Mutating a helical minibinder against a polyhydroxyalkanoic acid system protein

The target is a polyhydroxyalkanoic acid system protein from Planctomycetia: MIKRYSYQLLTAVADLQTEIYKHTKKPSMPKLLTAVEHSLGKESAKATLSSFMDEALQTYGDSVDDVQSQWNDYELEFSFKAMGMTVSGQLIVADDVVTVNGKIPFALSMFRGKIERTMEDALRKALQ

The starting binder is a 63-residue minibinder: SSRKRMEIRLEFWELRLEIFEAAYELLVEQEGGPPEERKERMEKRLDKMRKIRRKMKEELENA

The predicted pose of the binder on its target:
Amino acid sequence: MIKRYSYQLLTAVADLQTEIYKHTKKPSMPKLLTAVEHSLGKESAKATLSSFMDEALQTYGDSVDDVQSQWNDYELEFSFKAMGMTVSGQLIVADDVVTVNGKIPFALSMFRGKIERTMEDALRKALQ
Amino acid sequence: SSRKRMEIRLEFWELRLEIFEAAYELLVEQEGGPPEERKERMEKRLDKMRKIRRKMKEELENA
């Protein structure tokens, strides 16, 4: 039953993406950029974010597909599908700031600001 | 951290709901419109998603 809901949402989103494509030139993929300051130091910040990512995978695993993430030192490469659309990017942990840069599907371009704010708020809560 | 986790879950659920509402509005405004059956299914899903949001808010208030 949950997959039926995802299918209907996927279909509606695919229709949206098709309609936008008909009325625009080949658009570049919108970029997502957010930075959050913190005072944890990079080792503690990485450990905290790893814990939240593990919890998010447990919570959202049934709602998102093809979740992938991989740490290399203090840089996290991630990608996942949500509602049939792929989101990918990098999260970089420094001693006093965490930076996220990503690419979102063009169909979600009108939500870029909301996505950035939601991610920023989540990082602030995690890193306080 | 249980409270932080619930707050983050709610924020992403609200984002998901907002995106689905926009997709629904675009679908129903297409020339010719969607089949009534598809429209009704999307409306039922919206109702369920709003109920889940309400439940999440209640859990957060009681945490």

The site is mostly helical, and the first of the binder's two helices does most of the work. Its Ile8, Phe12, Leu15 and Ile19 form a hydrophobic stripe running from target Phe52 and Ala122, past Thr118 and Ile115, to Leu108 and Phe111. Alongside, binder Glu11 and Glu18 pair with target Lys125 and Lys114, while the second helix reaches target Tyr5 and Ala12. Every structure and binding outcome here is computed, not measured.

The first mutant, W13F+E14K+I52K, is predicted to be favorable for binding and becomes the incumbent, the design on which further mutations are made. None of these positions holds a lasting contact beforehand, and afterwards only Phe13 grazes target Tyr60. Binder Glu11 loses both its salt bridge to target Lys125 and its repulsive approach to target Asp121. These changes do not clearly explain the gain.

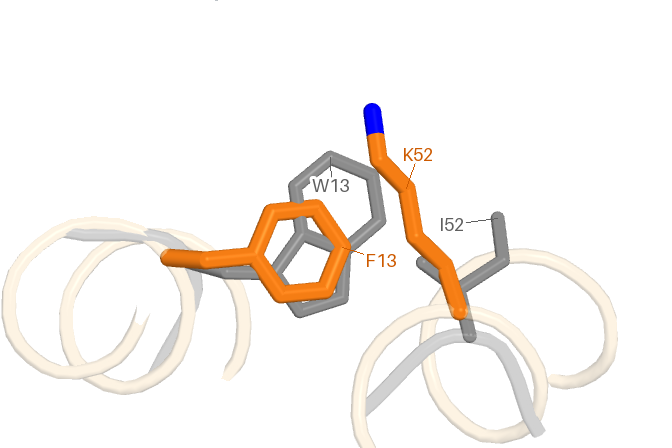
W13F and I52K, with old side chains gray and new ones orange; target residues, blue in other close-ups, are too distant to appear. These views use one predicted model apiece and draw its polar contacts as dashes; only those that persist from model to model count as bonds in the text.

Predicted affinity after L15N+R16F+I19N+R41E stands far below the incumbent's, and the mutant cannot be placed reliably. In the incumbent, Leu15 lies against target Lys114, Ile115 and Thr118, and Ile19 against target Leu108 and Phe111. Asparagine is costly to bury without hydrogen-bond partners, so damage to the stripe is the likely cause, although the mutations also replace the arginines touching target Tyr60 and Gln8.

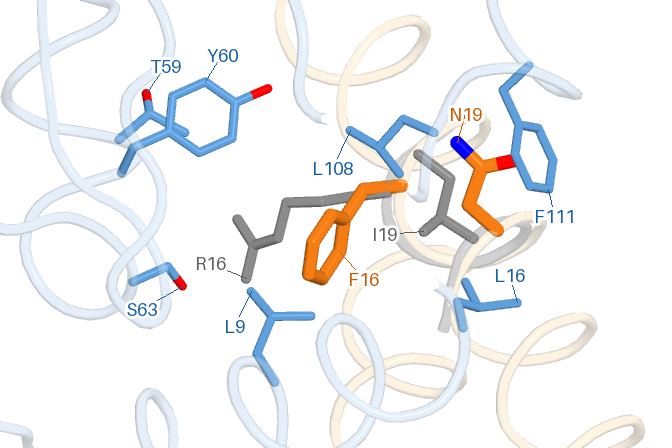
R16F and I19N laid onto the earlier pose, with target residues including Tyr60, Leu108 and Phe111.

The F13Y+I19M+R38Q mutant is predicted to bind about as well as the incumbent, which stays. In a shifted pose, Met19 keeps target Phe111 and trades Leu108 for Ala82 and Met83. Binder Gln38 hydrogen-bonds to target Gln8 in place of the arginine's salt bridge to target Asp15, and binder Tyr13 finds no regular partner. Position 19 seems able to accept another hydrophobic side chain.

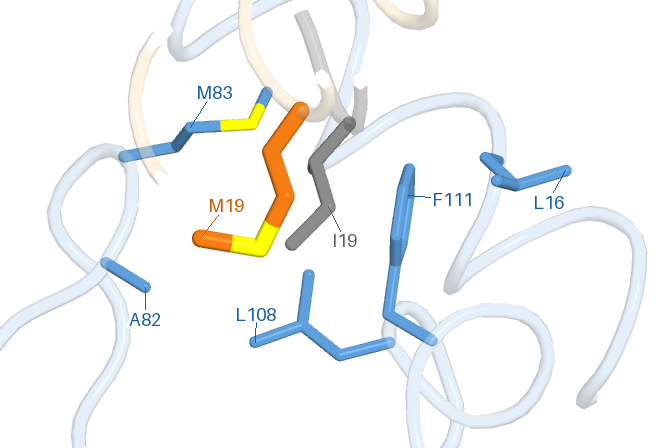
I19M with target Leu16, Ala82, Met83, Leu108 and Phe111.

E7D+R9P+R16Y+R38M is expected to weaken the complex greatly, and no dependable pose emerges. The incumbent's Glu7, Arg9 and Arg38 form salt bridges with target Lys125, Glu55 and Asp15, respectively, and its Arg16 rests on target Tyr60. Proline is the chief suspect, since it cannot donate the backbone hydrogen bond a helix needs, but its effect is not isolated.

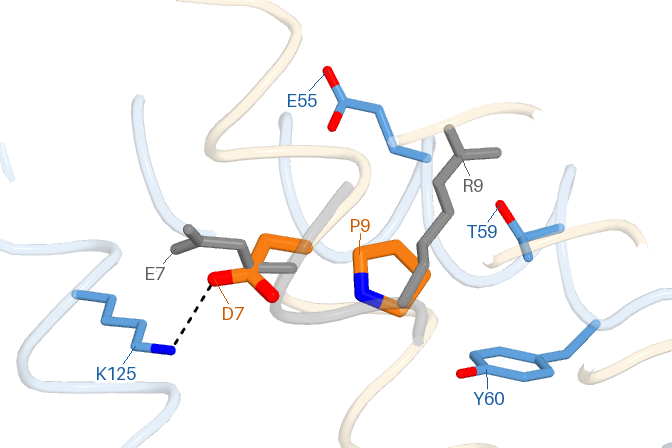
R9P and E7D with target Glu55, Thr59, Tyr60 and Lys125.

Modelled binding after R45E is about the same, and the mutation is not kept. Arg45, on the binder's second helix, only brushes target Gln8, and the glutamate sits against target Ser6 instead. Binder Glu7 also loses its salt bridge to target Lys125. Neither that bridge nor the charge at position 45 appears decisive.

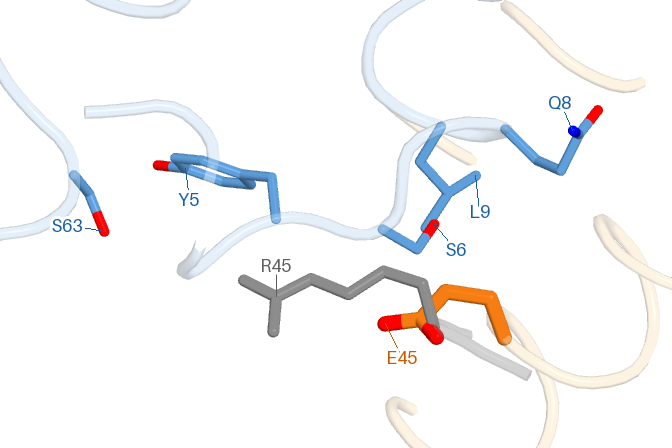
R45E with target Tyr5, Ser6, Gln8, Leu9 and Ser63.

Between the incumbent and the R41E mutant, the better predicted binder is the incumbent. Binder Arg41, a turn away from position 45, leans on target Gln8, and with glutamate the placement becomes uncertain. In this background the arginine's reach or charge may help seat the second helix, though its contact does not tell us which.

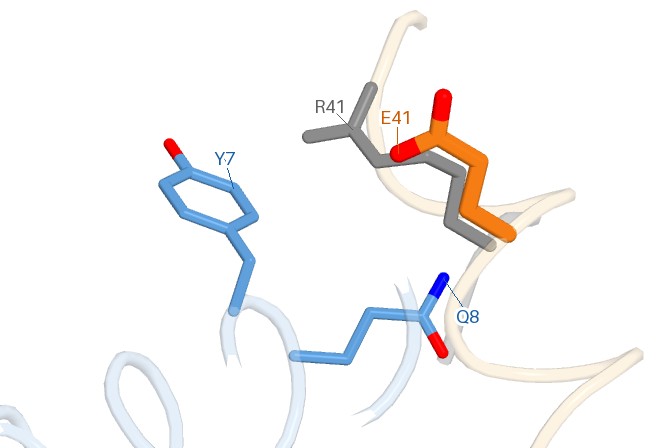
R41E laid onto the earlier pose, beside target Tyr7 and Gln8.

F12L is computed to be strongly unfavorable for binding. The incumbent's Phe12 sits within the stripe, against target Thr118 and Ala122, and the mutant has no well-defined pose. Leucine is hydrophobic but smaller, so it plausibly leaves a gap with the helix seated as it is here.

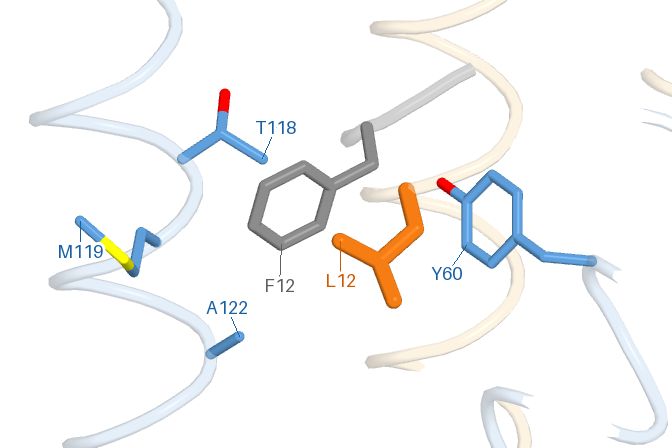
F12L with target Tyr60, Thr118, Met119 and Ala122.

After R5T+L15Q+E18T+K48R, predicted affinity falls far below the incumbent's, with no trustworthy placement. The threonines remove the salt bridges from binder Arg5 to target Glu55 and from binder Glu18 to target Lys114, and threonine is a mediocre helix former. Binder Gln15 puts an amide where leucine covers target Ile115. Any of these could hurt, while binder Lys48 has no persistent contact to lose.

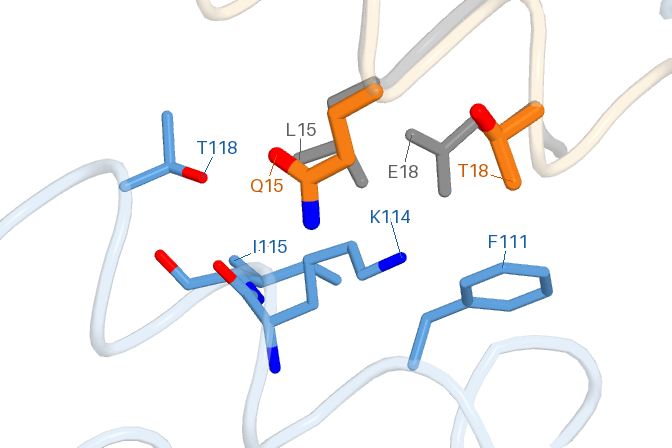
L15Q and E18T laid onto the earlier pose, with target Phe111, Lys114, Ile115 and Thr118.

The R16L+F20H+R41E mutant is predicted to bind about as well as the incumbent and is set aside. The binder shifts, with its Leu16 reaching target Val64 and Phe80 as well as Tyr60. Binder position 20 leaves target Gln8, Leu9 and Ala12 for Ala82 and Met83, and the histidine hydrogen-bonds to the backbone of target Ser63. Binder Glu41 has no stable partner, so the other mutations apparently offset or remove the penalty R41E carries alone.

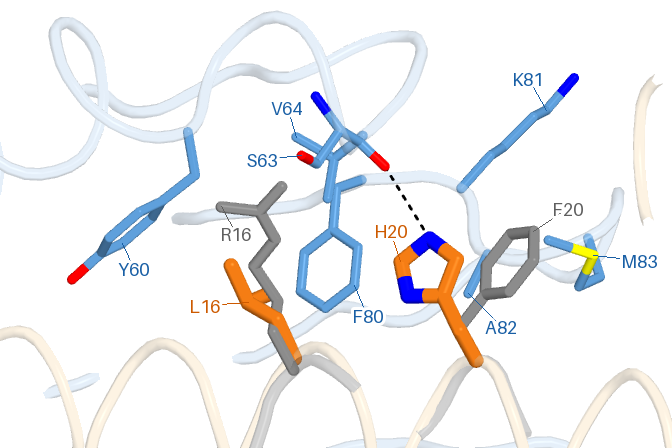
F20H and R16L, with the old binder laid onto the new pose, near target Tyr60, Ser63, Val64, Phe80, Ala82 and Met83.

A22G+A23W+M42Y is expected to weaken the complex severely, and the pose is unresolved. In the incumbent, Ala22 touches target Phe111, Ala23 fits against target Ala12, and Met42 skims target Gln8 and Ala12. A tryptophan may simply be too large for the space at position 23, though the blame cannot be apportioned.

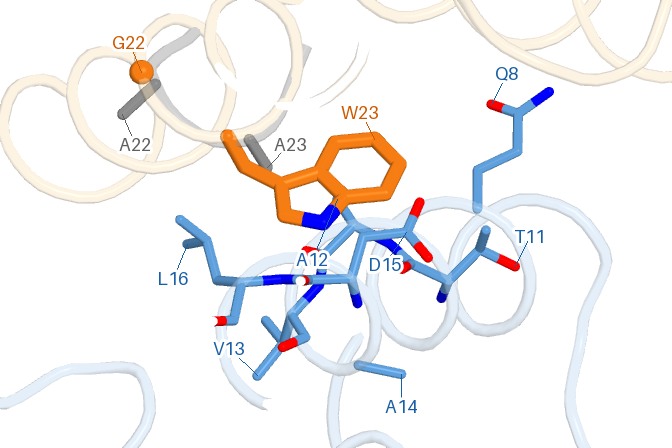
A23W and A22G laid onto the earlier pose, with target residues including Gln8, Ala12, Asp15 and Leu16.

Modelled binding after K4T+R16L+A23V+R45Q is stronger, making this the new incumbent. As the pose shifts, binder position 16 moves from target Tyr60 to Val64, and position 23 from target Ala12 to Met83. Binder Phe13 settles onto target Tyr60, binder Phe20 reaches target Met83, and binder Gln45 hydrogen-bonds to target Tyr5. The price is binder Lys4's hydrogen bonds to the target backbone, along with the salt bridges from binder Glu7 and Arg38. Better nonpolar packing probably outweighs those losses, but the credit belongs to the set.

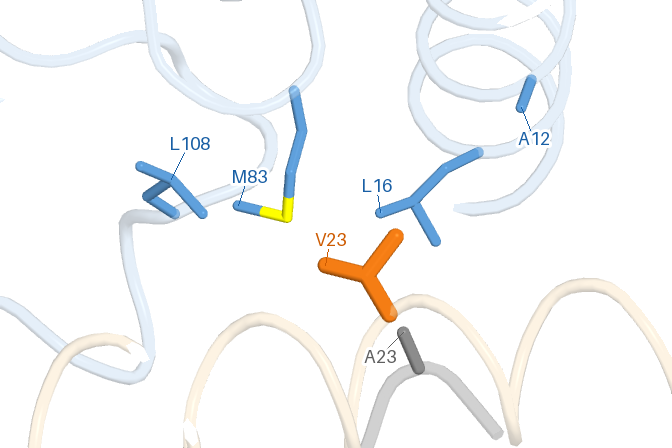
A23V with target Ala12, Leu16, Met83 and Leu108.

Between the incumbent and the L27N+M42L+M49Q mutant, the better predicted binder is the incumbent, by a wide margin. Binder Leu27 covers target Ala12 and Leu16, whereas binder Met42 has no regular partner and binder Met49 only skims target Ser63. The mutant cannot be positioned with confidence. An amide facing that nonpolar patch is the likeliest problem, although replacing the methionines could also disturb the binder's own packing.

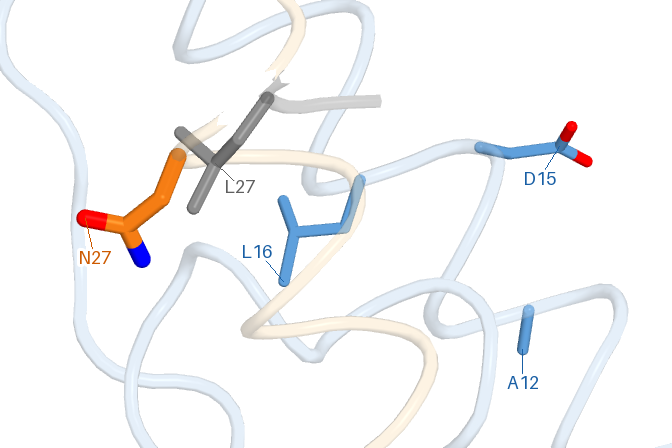
L27N with target Ala12, Asp15 and Leu16.

F12L, made on the present incumbent, is computed to be favorable for binding and is kept. Binder Phe12 contacts target Tyr60, Thr118, Met119 and Ala122, whereas Leu12, after another shift, lies against target Phe52 and Ala122. Binder Met42 also picks up target Met83. The same mutation is very damaging in the earlier background, so the intervening mutations presumably allow a seating in which the smaller side chain fits.

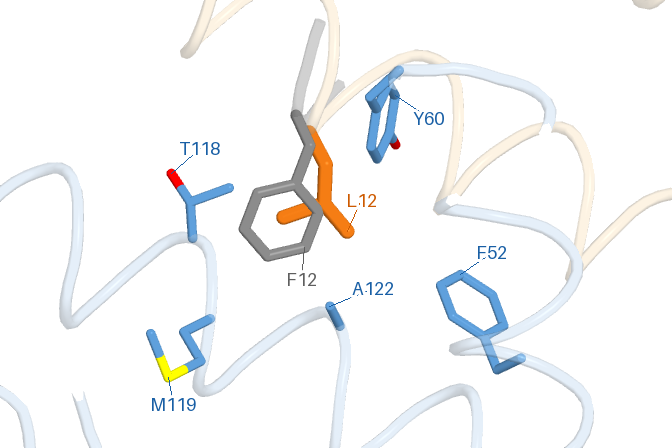
F12L with target Phe52, Tyr60, Thr118, Met119 and Ala122.

Predicted affinity after F20H+L26M+R38V+Q45E stands above the incumbent's, and all four mutations go forward. Two idle binder positions find partners: Met26 lies on target Leu16 and Met110, and Val38 on target Gln8 and Leu9. Binder Leu27 and Gln30 also close onto target Leu16. Binder His20 keeps target Met83 but not Ala82, and position 45 gives up a hydrogen bond to the backbone of target Ser63. Broader packing where the binder's helices join plausibly accounts for the gain, though no single mutation can claim it.

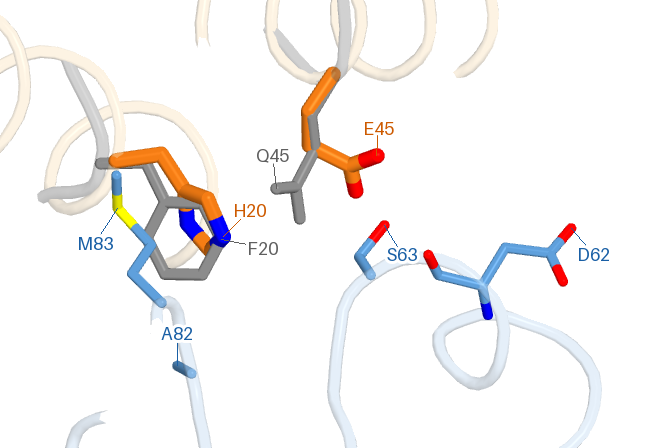
F20H and Q45E, with the old binder laid onto the new pose, near target Asp62, Ser63, Ala82 and Met83.

The K14E+M26E+V38R+K52I mutant is predicted to bind far less avidly than the incumbent, and its placement is unreliable. Charges replace the nonpolar side chains resting on target Leu16 and Leu9, and burying them would be expensive. Binder Lys52, which by now hydrogen-bonds to the backbone of target Thr59, loses its amine, while position 14 has no contact at stake. Several of these changes may contribute.

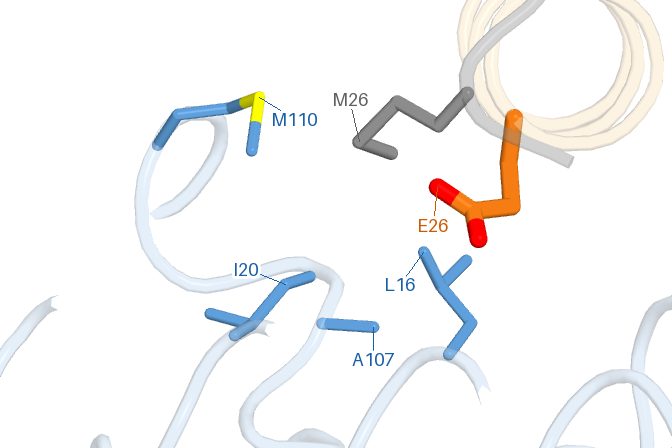
M26E laid onto the earlier pose, with target Leu16, Ile20, Ala107 and Met110.

A22G is expected to strengthen the complex and is retained. The alanine sits against target Phe111, which the glycine scarcely reaches. Binder Glu18 also leaves that ring, and binder Arg9 and Leu12 come off target Phe52. The contacts do not explain the improvement, and glycine usually destabilizes a helix. The result hints that the bulky residues are the trouble in A22G+A23W+M42Y, although the backgrounds differ.

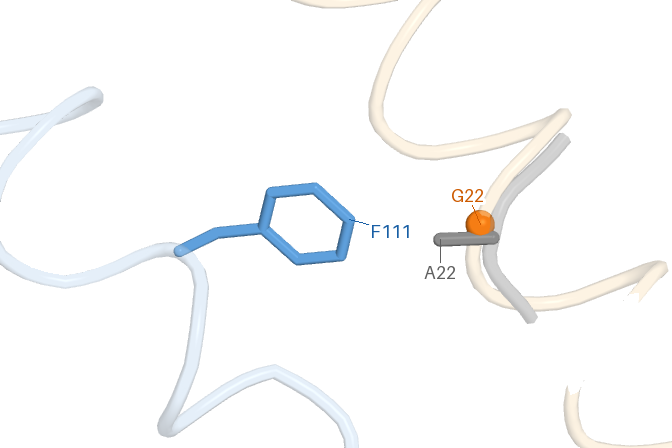
A22G beside target Phe111.

This mutant is the best design overall, predicted to bind far better than the start and with a confidently modelled interface: SSRTRMEIRLELFKLLLEIHEGVYEMLVEQEGGPPEEVKERMEKELDKMRKKRRKMKEELENA

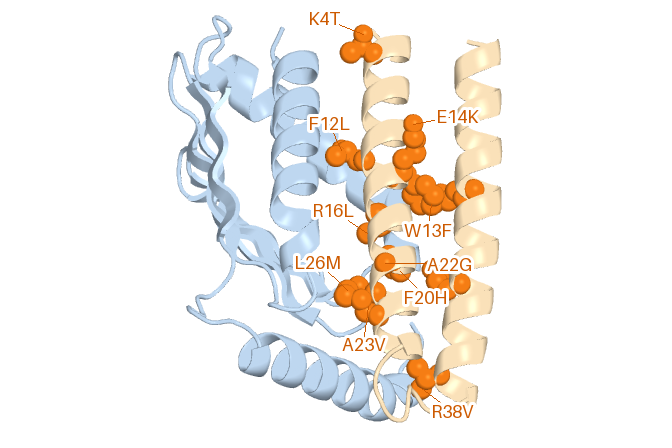
The final complex, with the target pale blue, the binder pale orange and the side chains that differ from the start as orange spheres.

The predictions favor a long hydrophobic face on the binder's first helix. Ile8 and Leu12 cover target Ala122, Phe13 meets target Tyr60, Leu15 and Ile19 span target Ile115 and Phe111, and Val23 lies on target Met83 and Met85. Nonpolar side chains at binder positions 26, 27, 38 and 42 extend that surface over target Leu9, Ala12 and Leu16. At the rim, the favored charges are complementary, with binder Arg5 and Arg9 facing target Glu55 and binder Glu18 facing target Lys114.

Judging from combined mutations, the things to avoid are amides or charges at binder positions 15, 19, 26 and 27, proline within the first helix, and a very bulky residue at 23. The preferred size at position 12 seems to depend on how the helix is seated, so a mutation rejected in one background can deserve another try once the pose has moved.